# Mutations in a minibinder against an ArsR family transcriptional regulator

The target was a bacterial ArsR family transcriptional regulator.

Target sequence: MKKADICDVIEVNAEQAEKISREIEDDETLSNLAETFKALSDPTRIKILQALSMADLCVCDLSYITGMTVSAVSHQLRLLRAMRLVKYERVGRKVFYSLADDHVNLLFKIGLEHVREAG

Starting binder sequence: SPDEEDLKFAKVWLVILKMLYRLSLRSGSPNAREYLRRARRLIAEYTRRVAALEVRVARSRRRRGGHHHHQ

Predicted starting complex, target first:
């Protein structure tokens, strides 16, 4: 019986396979990459990150936007900061959060565009 | 160490940025040119950052293990 998701023949393009193998990152880097994606794999954290992609926001703003308590938002921000996805700056008596750098913003823009196209 | 942590994250983001660049090359998106430009700039920045951090980390490791350097 033939399975649709498995090749009917066993044939390796050795030249292409060797080229790809030389370009694949080492196991440590791939493991760290997986941890970064794991940090992003939560709708609550994604909602916070999307809000921060639009403006620099304090914890109170994020609490209002997400409907979460200040304590719960603060917890999520600590996790995101540990993964270098967000940063903060004190401006007067307030602490404002932002995406860590343009690279996080770019990931979000491309990711959201992709989801919209699929959906 | 702080430098080792920085190097870890810089390497991860360089991988992600290269993936985003490749995806944008094949995209039919009206935003593809913007994405390619931003990704290219960030790749250059993170390539320099990784190189600088690798030097700092290697120097730090040699100091900690100096008496075994010629083994």
């Amino acid at each position: 019986m033939k399975k649709a998701d498995i090749c009917d023949v066993i044939e390796v393009n050795a030249e292409q396979a060797e080229k790809i193998s030389r370009e694949i990152e080492d196991d440590e880097t791939l493991s760290n990459l997986a941890e970064t994606f794991k940090a992003l794999s939560d709708p609550t954290r994604i909602k916070i990150l999307q809000a921060l992609s639009m403006a620099d926001l304090c914890v109170c703003d994020l609490s209002y936007i997400t409907g979460m308590t200040v304590s719960a938002v603060s917890h999520q921000l600590r996790l995101l900061r540990a993964m270098r996805l967000v940063k903060y700056e004190r401006v007067g008596r307030k602490v404002f959060y932002s995406l860590a750098d343009d690279h996080v913003n770019l990931l979000f823009k491309i990711g959201l565009e992709h989801v919209r196209e699929a959906g | 160490s702080p430098d080792e942590e920085d190097l870890k994250f810089a390497k991860v983001w360089l991988v992600i940025l290269k993936m985003l660049y490749r995806l944008s090359l094949r995209s039919g998106s009206p935003n593809a040119r913007e994405y390619l430009r931003r990704a290219r700039r960030l790749i250059a920045e993170y390539t320099r950052r990784v190189a600088a951090l690798e030097v700092r980390v290697a120097r730090s490791r040699r100091r900690r293990g100096g008496h075994h350097h010629h083994q």

All structures and outcomes described here were computed, and none was confirmed by experiment.

## Round 1: Y46H

A first look at Y46H suggested improved binding in the model. On the binder's second helix, histidine hydrogen-bonded to and rested against target His103, as tyrosine had. An unfavorable approach between binder Glu45 and target Asp101 disappeared, which may have contributed. This design became the reference, the best so far and the basis for further mutations.

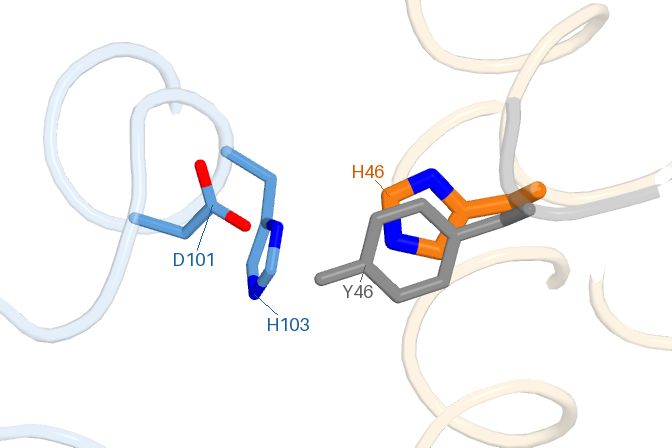
Y46H, with the old side chain in gray, the new one in orange, and target Asp101 and His103 in blue. Only one of the repeated predictions is pictured each time, with dashes for its possible hydrogen bonds; the discussion ignores those that don't recur across predictions.

## Round 2: F9Y and L42Y

With F9Y and L42Y swapped in, the design ended up a weaker predicted binder. Tyr9, on the first helix, added a hydrogen bond to the backbone of target Ala82, and Tyr42, on the second, added one to target Asp102. However, binder Arg41 lost its salt bridge to Asp102 and binder Arg38 its hydrogen bond to target Asn105, possibly outweighing those gains. The reference was retained.

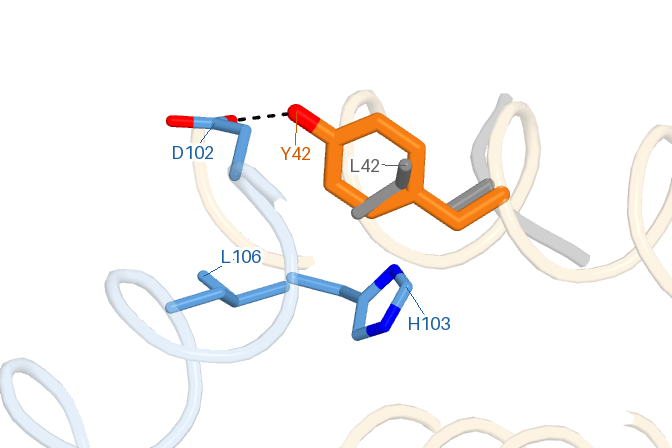
L42Y beside target Asp102, His103 and Leu106.

## Round 3: F9Y, L17M, L42Y and H46F

Applied to the reference, F9Y, L17M, L42Y and H46F favored predicted binding. Tyr9 now hydrogen-bonded to target His103 and the backbone of target Arg84, while Tyr42 bonded to target Asp102 and the His103 backbone. Met17 and Phe46 lay against His103 like their predecessors, although position 46 gave up its hydrogen bond.

Because the two tyrosines alone had fared worse, L17M, H46F or both made the difference, perhaps by letting the rings settle differently around the target histidine. All four mutations were carried forward.

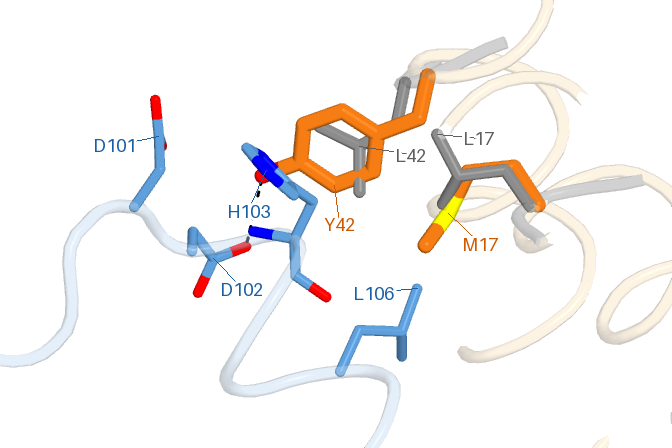
L42Y and L17M with target Asp101, Asp102, His103 and Leu106.

## Round 4: Y9F, Y35N, Y42L and F46Y

What Y9F, Y35N, Y42L and F46Y produced was weaker modelled binding. Restoring the starting residues at positions 9 and 42 removed their hydrogen bonds around target His103, a plausible cause. Tyr46 gained bonds to target Asp101 and His103, and Asn35, on the second helix, gained one to target Lys109 while packing less extensively than tyrosine. The set was discarded.

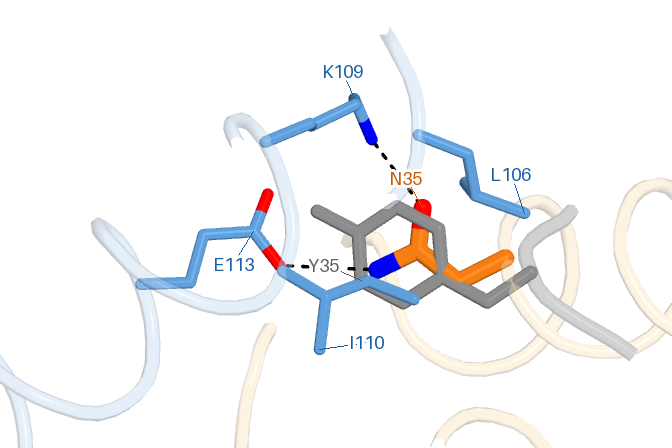
Y35N among target Leu106, Lys109, Ile110 and Glu113.

## Round 5: S29V and Y42F

Bearing S29V and Y42F, the binder was predicted to bind less strongly. Both mutations removed a hydroxyl group. In the loop between the helices, Val29 touched target Glu113 and Glu117 but lacked serine's hydrogen bond to Glu113. Phe42 kept the ring's packing without its bonds to target Asp102 and His103. Either loss could have mattered, and neither mutation was kept.

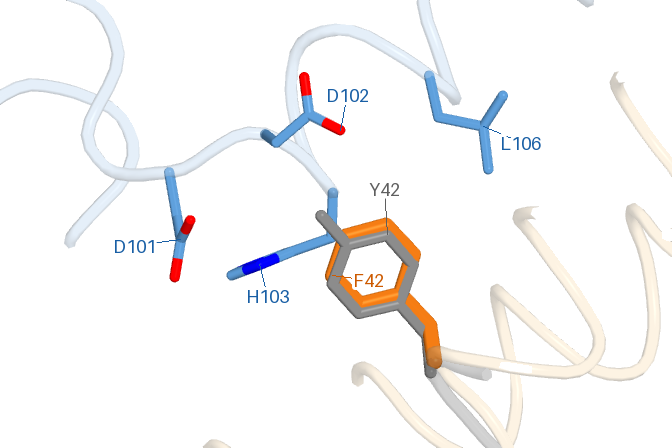
Y42F near target Asp101, Asp102, His103 and Leu106.

## Round 6: V12A and L20N

Evaluation of V12A and L20N indicated a large loss of predicted binding. In the reference, Val12 had rested on target Asn32 and Leu33, and Leu20 on target Leu107 and Ile110. The mutant could not be placed reliably, so its contacts were unknown. Shrinking one nonpolar side chain and making another polar probably undermined the first helix's binding face. The reference stood.

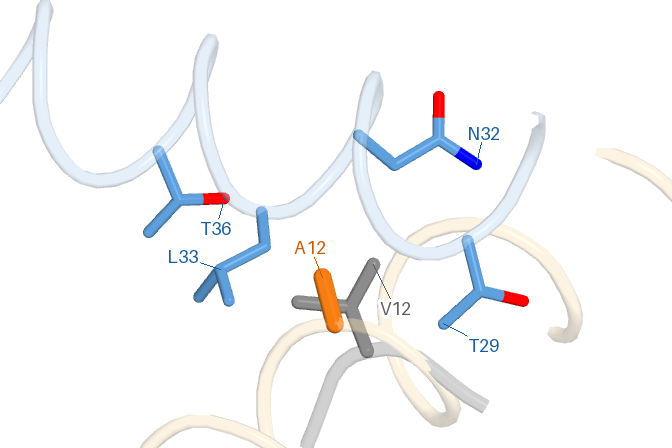
V12A with target Thr29, Asn32, Leu33 and Thr36.

## Round 7: R22E and Y35N

Introduced into the reference, R22E and Y35N strengthened computed binding. Position 22, on the first helix, made no lasting target contact before or after. Asn35 gave up tyrosine's packing on target Leu106 and Glu113, stayed against target Ile110, and hydrogen-bonded to target Lys109 as well as Glu113. An amide can both accept and donate hydrogen bonds, which suits such oppositely charged neighbors.

Binder Leu23 also reached target His114, and binder Ser27 and the Ser29 backbone bonded to target Glu117. The smaller residue at position 35 may have let the loop approach, although neither mutation was tested alone. Both were carried forward.

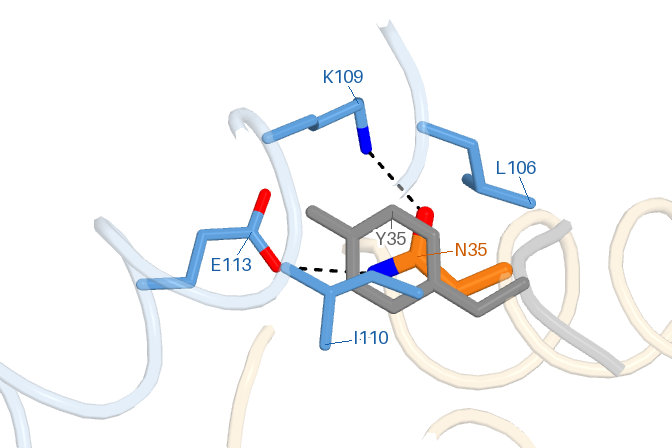
Y35N facing target Leu106, Lys109, Ile110 and Glu113.

## Round 8: L20F and S27N

The result of L20F and S27N was far weaker predicted binding. No dependable arrangement of the complex emerged. Phenylalanine may have fitted poorly where leucine had met target Leu107 and Ile110, or Asn27 may have disturbed the loop's bond to target Glu117. The pair was rejected.

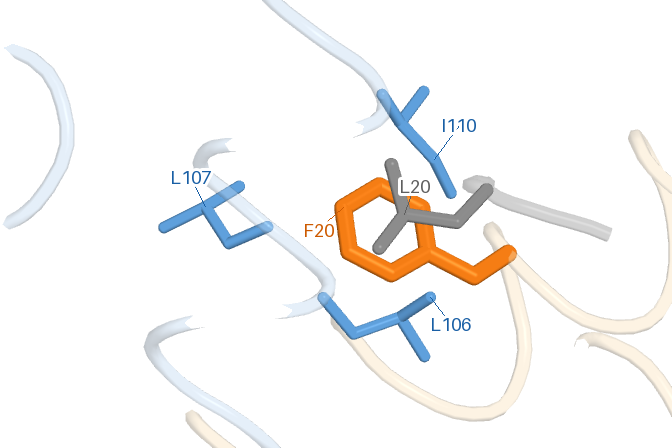
L20F beside target Leu106, Leu107 and Ile110.

## Round 9: D6A, K8P, V12L and R38N

Carrying D6A, K8P, V12L and R38N, the binder was expected to hold the target less tightly. Two salt bridges vanished, from binder Asp6 to target Arg84 and from binder Arg38 to target Asp102. Binder Tyr9 and Tyr42 also lost their respective hydrogen bonds to those residues.

Leu12 kept valine's partners, and Pro8 settled against target Glu28, although proline can distort a helix. New packing by binder Val15 and Met19 apparently did not compensate, and the reference was unchanged.

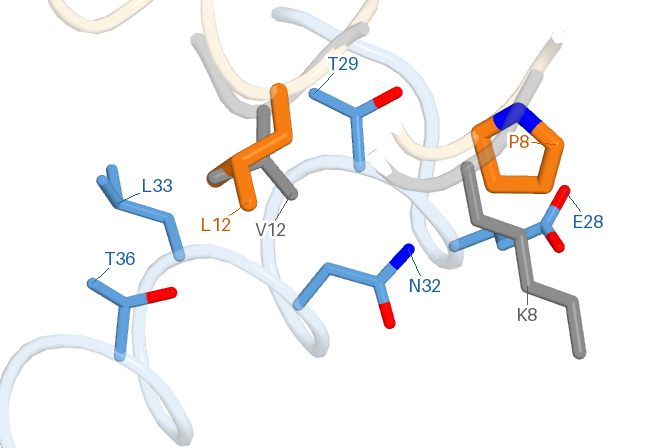
V12L and K8P with target Glu28, Thr29, Asn32, Leu33 and Thr36.

## Round 10: K8H and L23G

A test of K8H and L23G pointed to much poorer modelled binding. His8 hydrogen-bonded to target Glu28, which lysine had only grazed, whereas Gly23 lost leucine's contact with target His114. That loss, together with glycine's tendency to loosen a helix, offered a likely but unisolated explanation. Neither mutation was adopted.

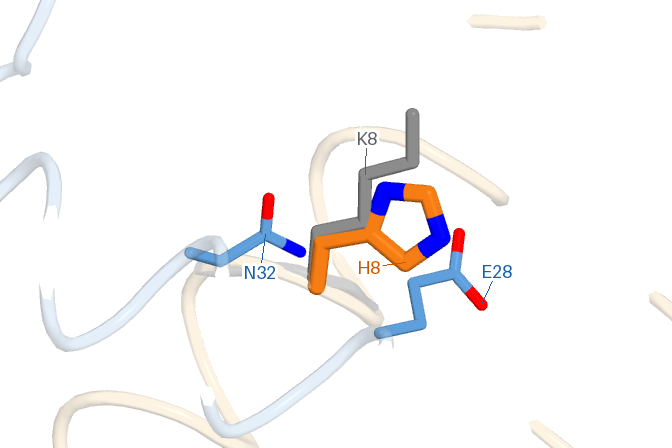
K8H near target Glu28 and Asn32.

## Round 11: L20Y, N31Q, A39G and Y42D

Swapping in L20Y, N31Q, A39G and Y42D left a far weaker predicted binder. Its position on the target was too uncertain to assign contacts. Asp42 would have put a negative charge near target Asp102 in place of a well-packed ring, and Tyr20 would have added bulk near target Leu107 and Ile110. Replacing Asn31, which had bonded to target Glu113, or putting glycine in the second helix could also have contributed. All four were dropped.

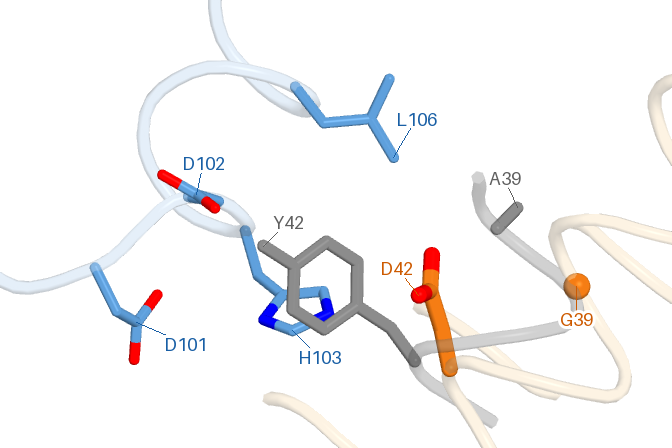
Y42D and A39G with target Asp101, Asp102, His103 and Leu106.

## Round 12: E5Q, K11R, L20V and S29H

On the reference background, E5Q, K11R, L20V and S29H disfavored predicted binding. Positions 5 and 11 remained peripheral. Val20 kept contact with target Ile110 but exchanged target Leu107 for Leu106, and His29 lay against target Glu113 and Glu117 without serine's hydrogen bonds. Binder Leu23 also left target His114, and binder Tyr42 lost its bond to the target His103 backbone. The cost may have been spread over these sites, and the reference was kept.

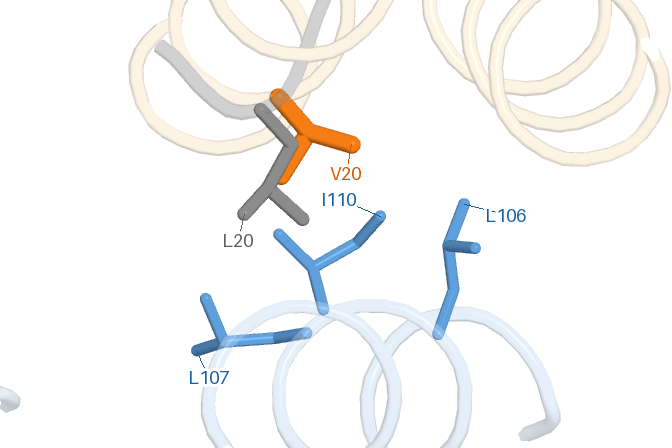
L20V facing target Leu106, Leu107 and Ile110.

## Round 13: M17Y

What M17Y yielded was a steep fall in computed binding. Methionine had simply rested on target His103. Tyrosine kept that contact, reached target Leu106 and hydrogen-bonded to the target backbone at His103 and Leu107. These added contacts did not explain the result, though a rigid ring might have been harder to accommodate than a flexible chain. Met17 was retained.

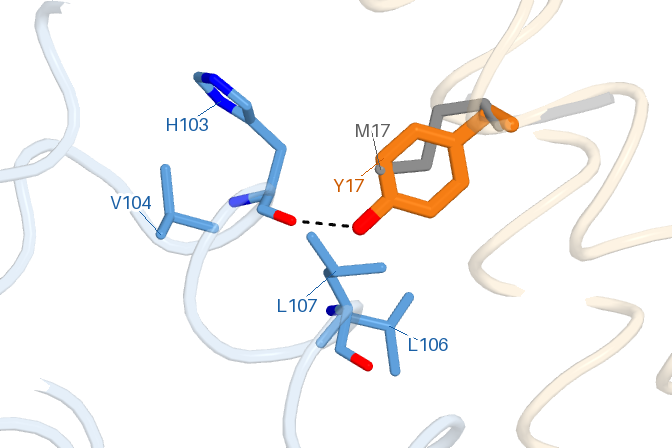
M17Y among target His103, Val104, Leu106 and Leu107.

## Round 14: E5K, K8R, S27R and N31R

With E5K, K8R, S27R and N31R in place, the binder bound less strongly in the model. Positions 5 and 8 still only brushed the target. Arg27 formed a salt bridge with target Glu117 and a hydrogen bond to target His114. However, Arg31 lacked asparagine's bond to target Glu113, and binder Ser29 lost its bonds to both glutamates. Complementary charge seemed a poor substitute for the short polar side chains, and the set was not kept.

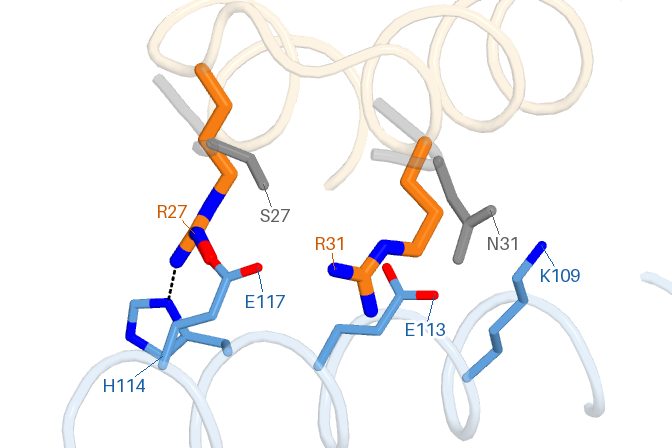
N31R and S27R with target Lys109, Glu113, His114 and Glu117.

## Round 15: Y9Q, S29R, A39L and F46T

Assessment of Y9Q, S29R, A39L and F46T showed greatly reduced predicted binding. Gln9 retained only packing on target Arg84, and Thr46 made no stable contact, so target His103 lost two aromatic neighbors. With Arg29, loop positions 27 and 29 also lost their hydrogen bonds to the target. These losses probably outweighed the new packing of Leu39 on target Leu106 and Ile110. The reference remained.

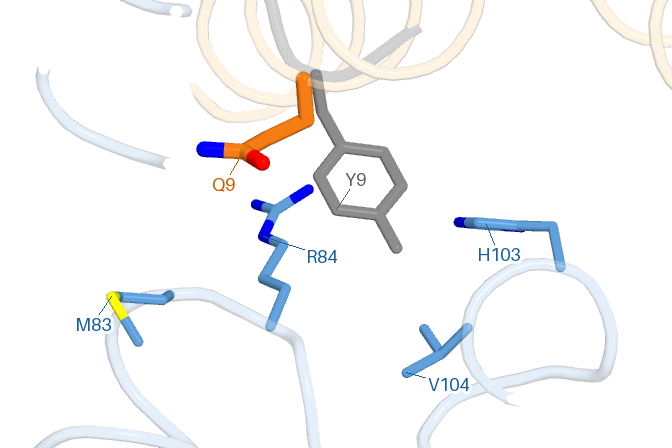
Y9Q beside target Met83, Arg84, His103 and Val104.

## Round 16: D6M, Y9M, K11R and F46L

Once D6M, Y9M, K11R and F46L were swapped in, the design was a much weaker binder by prediction. Met6 lost the salt bridge to target Arg84, and Met9 touched that arginine without tyrosine's hydrogen bonds or its contact with target His103. Leu46 still met His103, and Arg11 stayed marginal. The loss of polar contacts around Arg84 and His103 was a plausible cause, and the mutations were discarded.

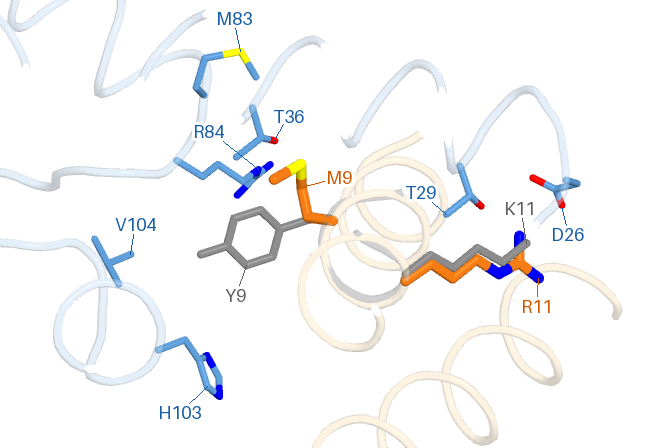
Y9M and K11R with target residues including Asp26, Thr29, Arg84 and His103.

## Round 17: S29Y

Applied alone to the reference, S29Y strongly disfavored modelled binding. Tyr29 spread over target Glu113, His114 and Glu117 and hydrogen-bonded to the histidine. In exchange, serine's bonds to both glutamates disappeared, as did the bond from binder Ser27 to Glu117. As with the other replacements at position 29, packing appeared unable to make up for the loop's hydrogen bonds. Ser29 was retained.

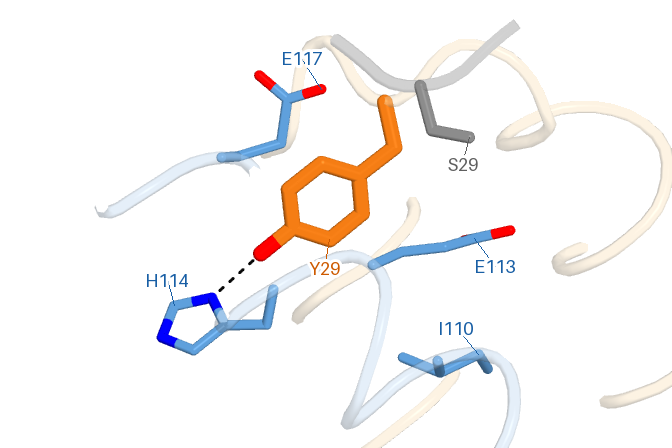
S29Y near target Ile110, Glu113, His114 and Glu117.

## Final design: F9Y, L17M, R22E, Y35N, L42Y and Y46F

The best design came from round 7. Its predicted binding was far better than that of the starting binder, and its interface was modelled with confidence.

Final binder sequence: SPDEEDLKYAKVWLVIMKMLYELSLRSGSPNARENLRRARRYIAEFTRRVAALEVRVARSRRRRGGHHHHQ

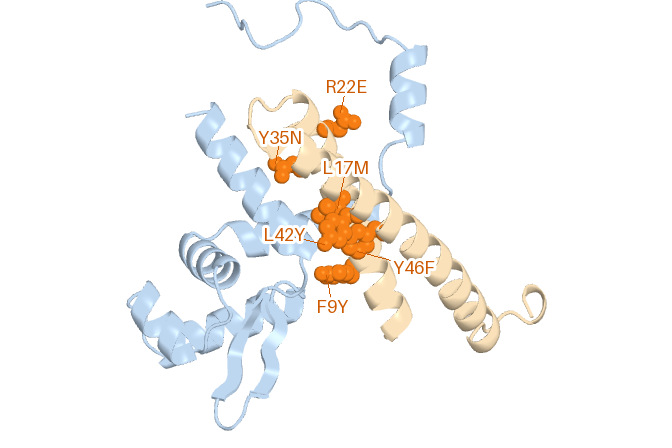
The whole final complex, with the target in pale blue, the binder in pale orange, and side chains that differ from the start as orange spheres.

The predictions favored a nonpolar face on the binder's first helix. Val12 and Ile16 covered target Leu33, Trp13 met target Leu85, His103, Val104 and Leu107, Leu20 met target Leu107 and Ile110, and Leu23 reached target His114. Around target His103, the preferred combination was hydrogen-bonding tyrosines at binder positions 9 and 42, with flexible Met17 and aromatic Phe46. Salt bridges from binder Asp6 to target Arg84 and from binder Arg38 to target Asp102 flanked this cluster.

Near target Lys109, Glu113 and Glu117, the predictions favored short, neutral, polar binder residues: serines at 27 and 29 and asparagines at 31 and 35. Tyrosine at 17 or 29 was the clearest thing to avoid, since each alone sharply lowered predicted binding despite touching more of the target. Combined mutations also argued, less directly, against replacing Leu20, Leu23 or Tyr9, removing the salt bridges, or placing arginines in and beside the loop.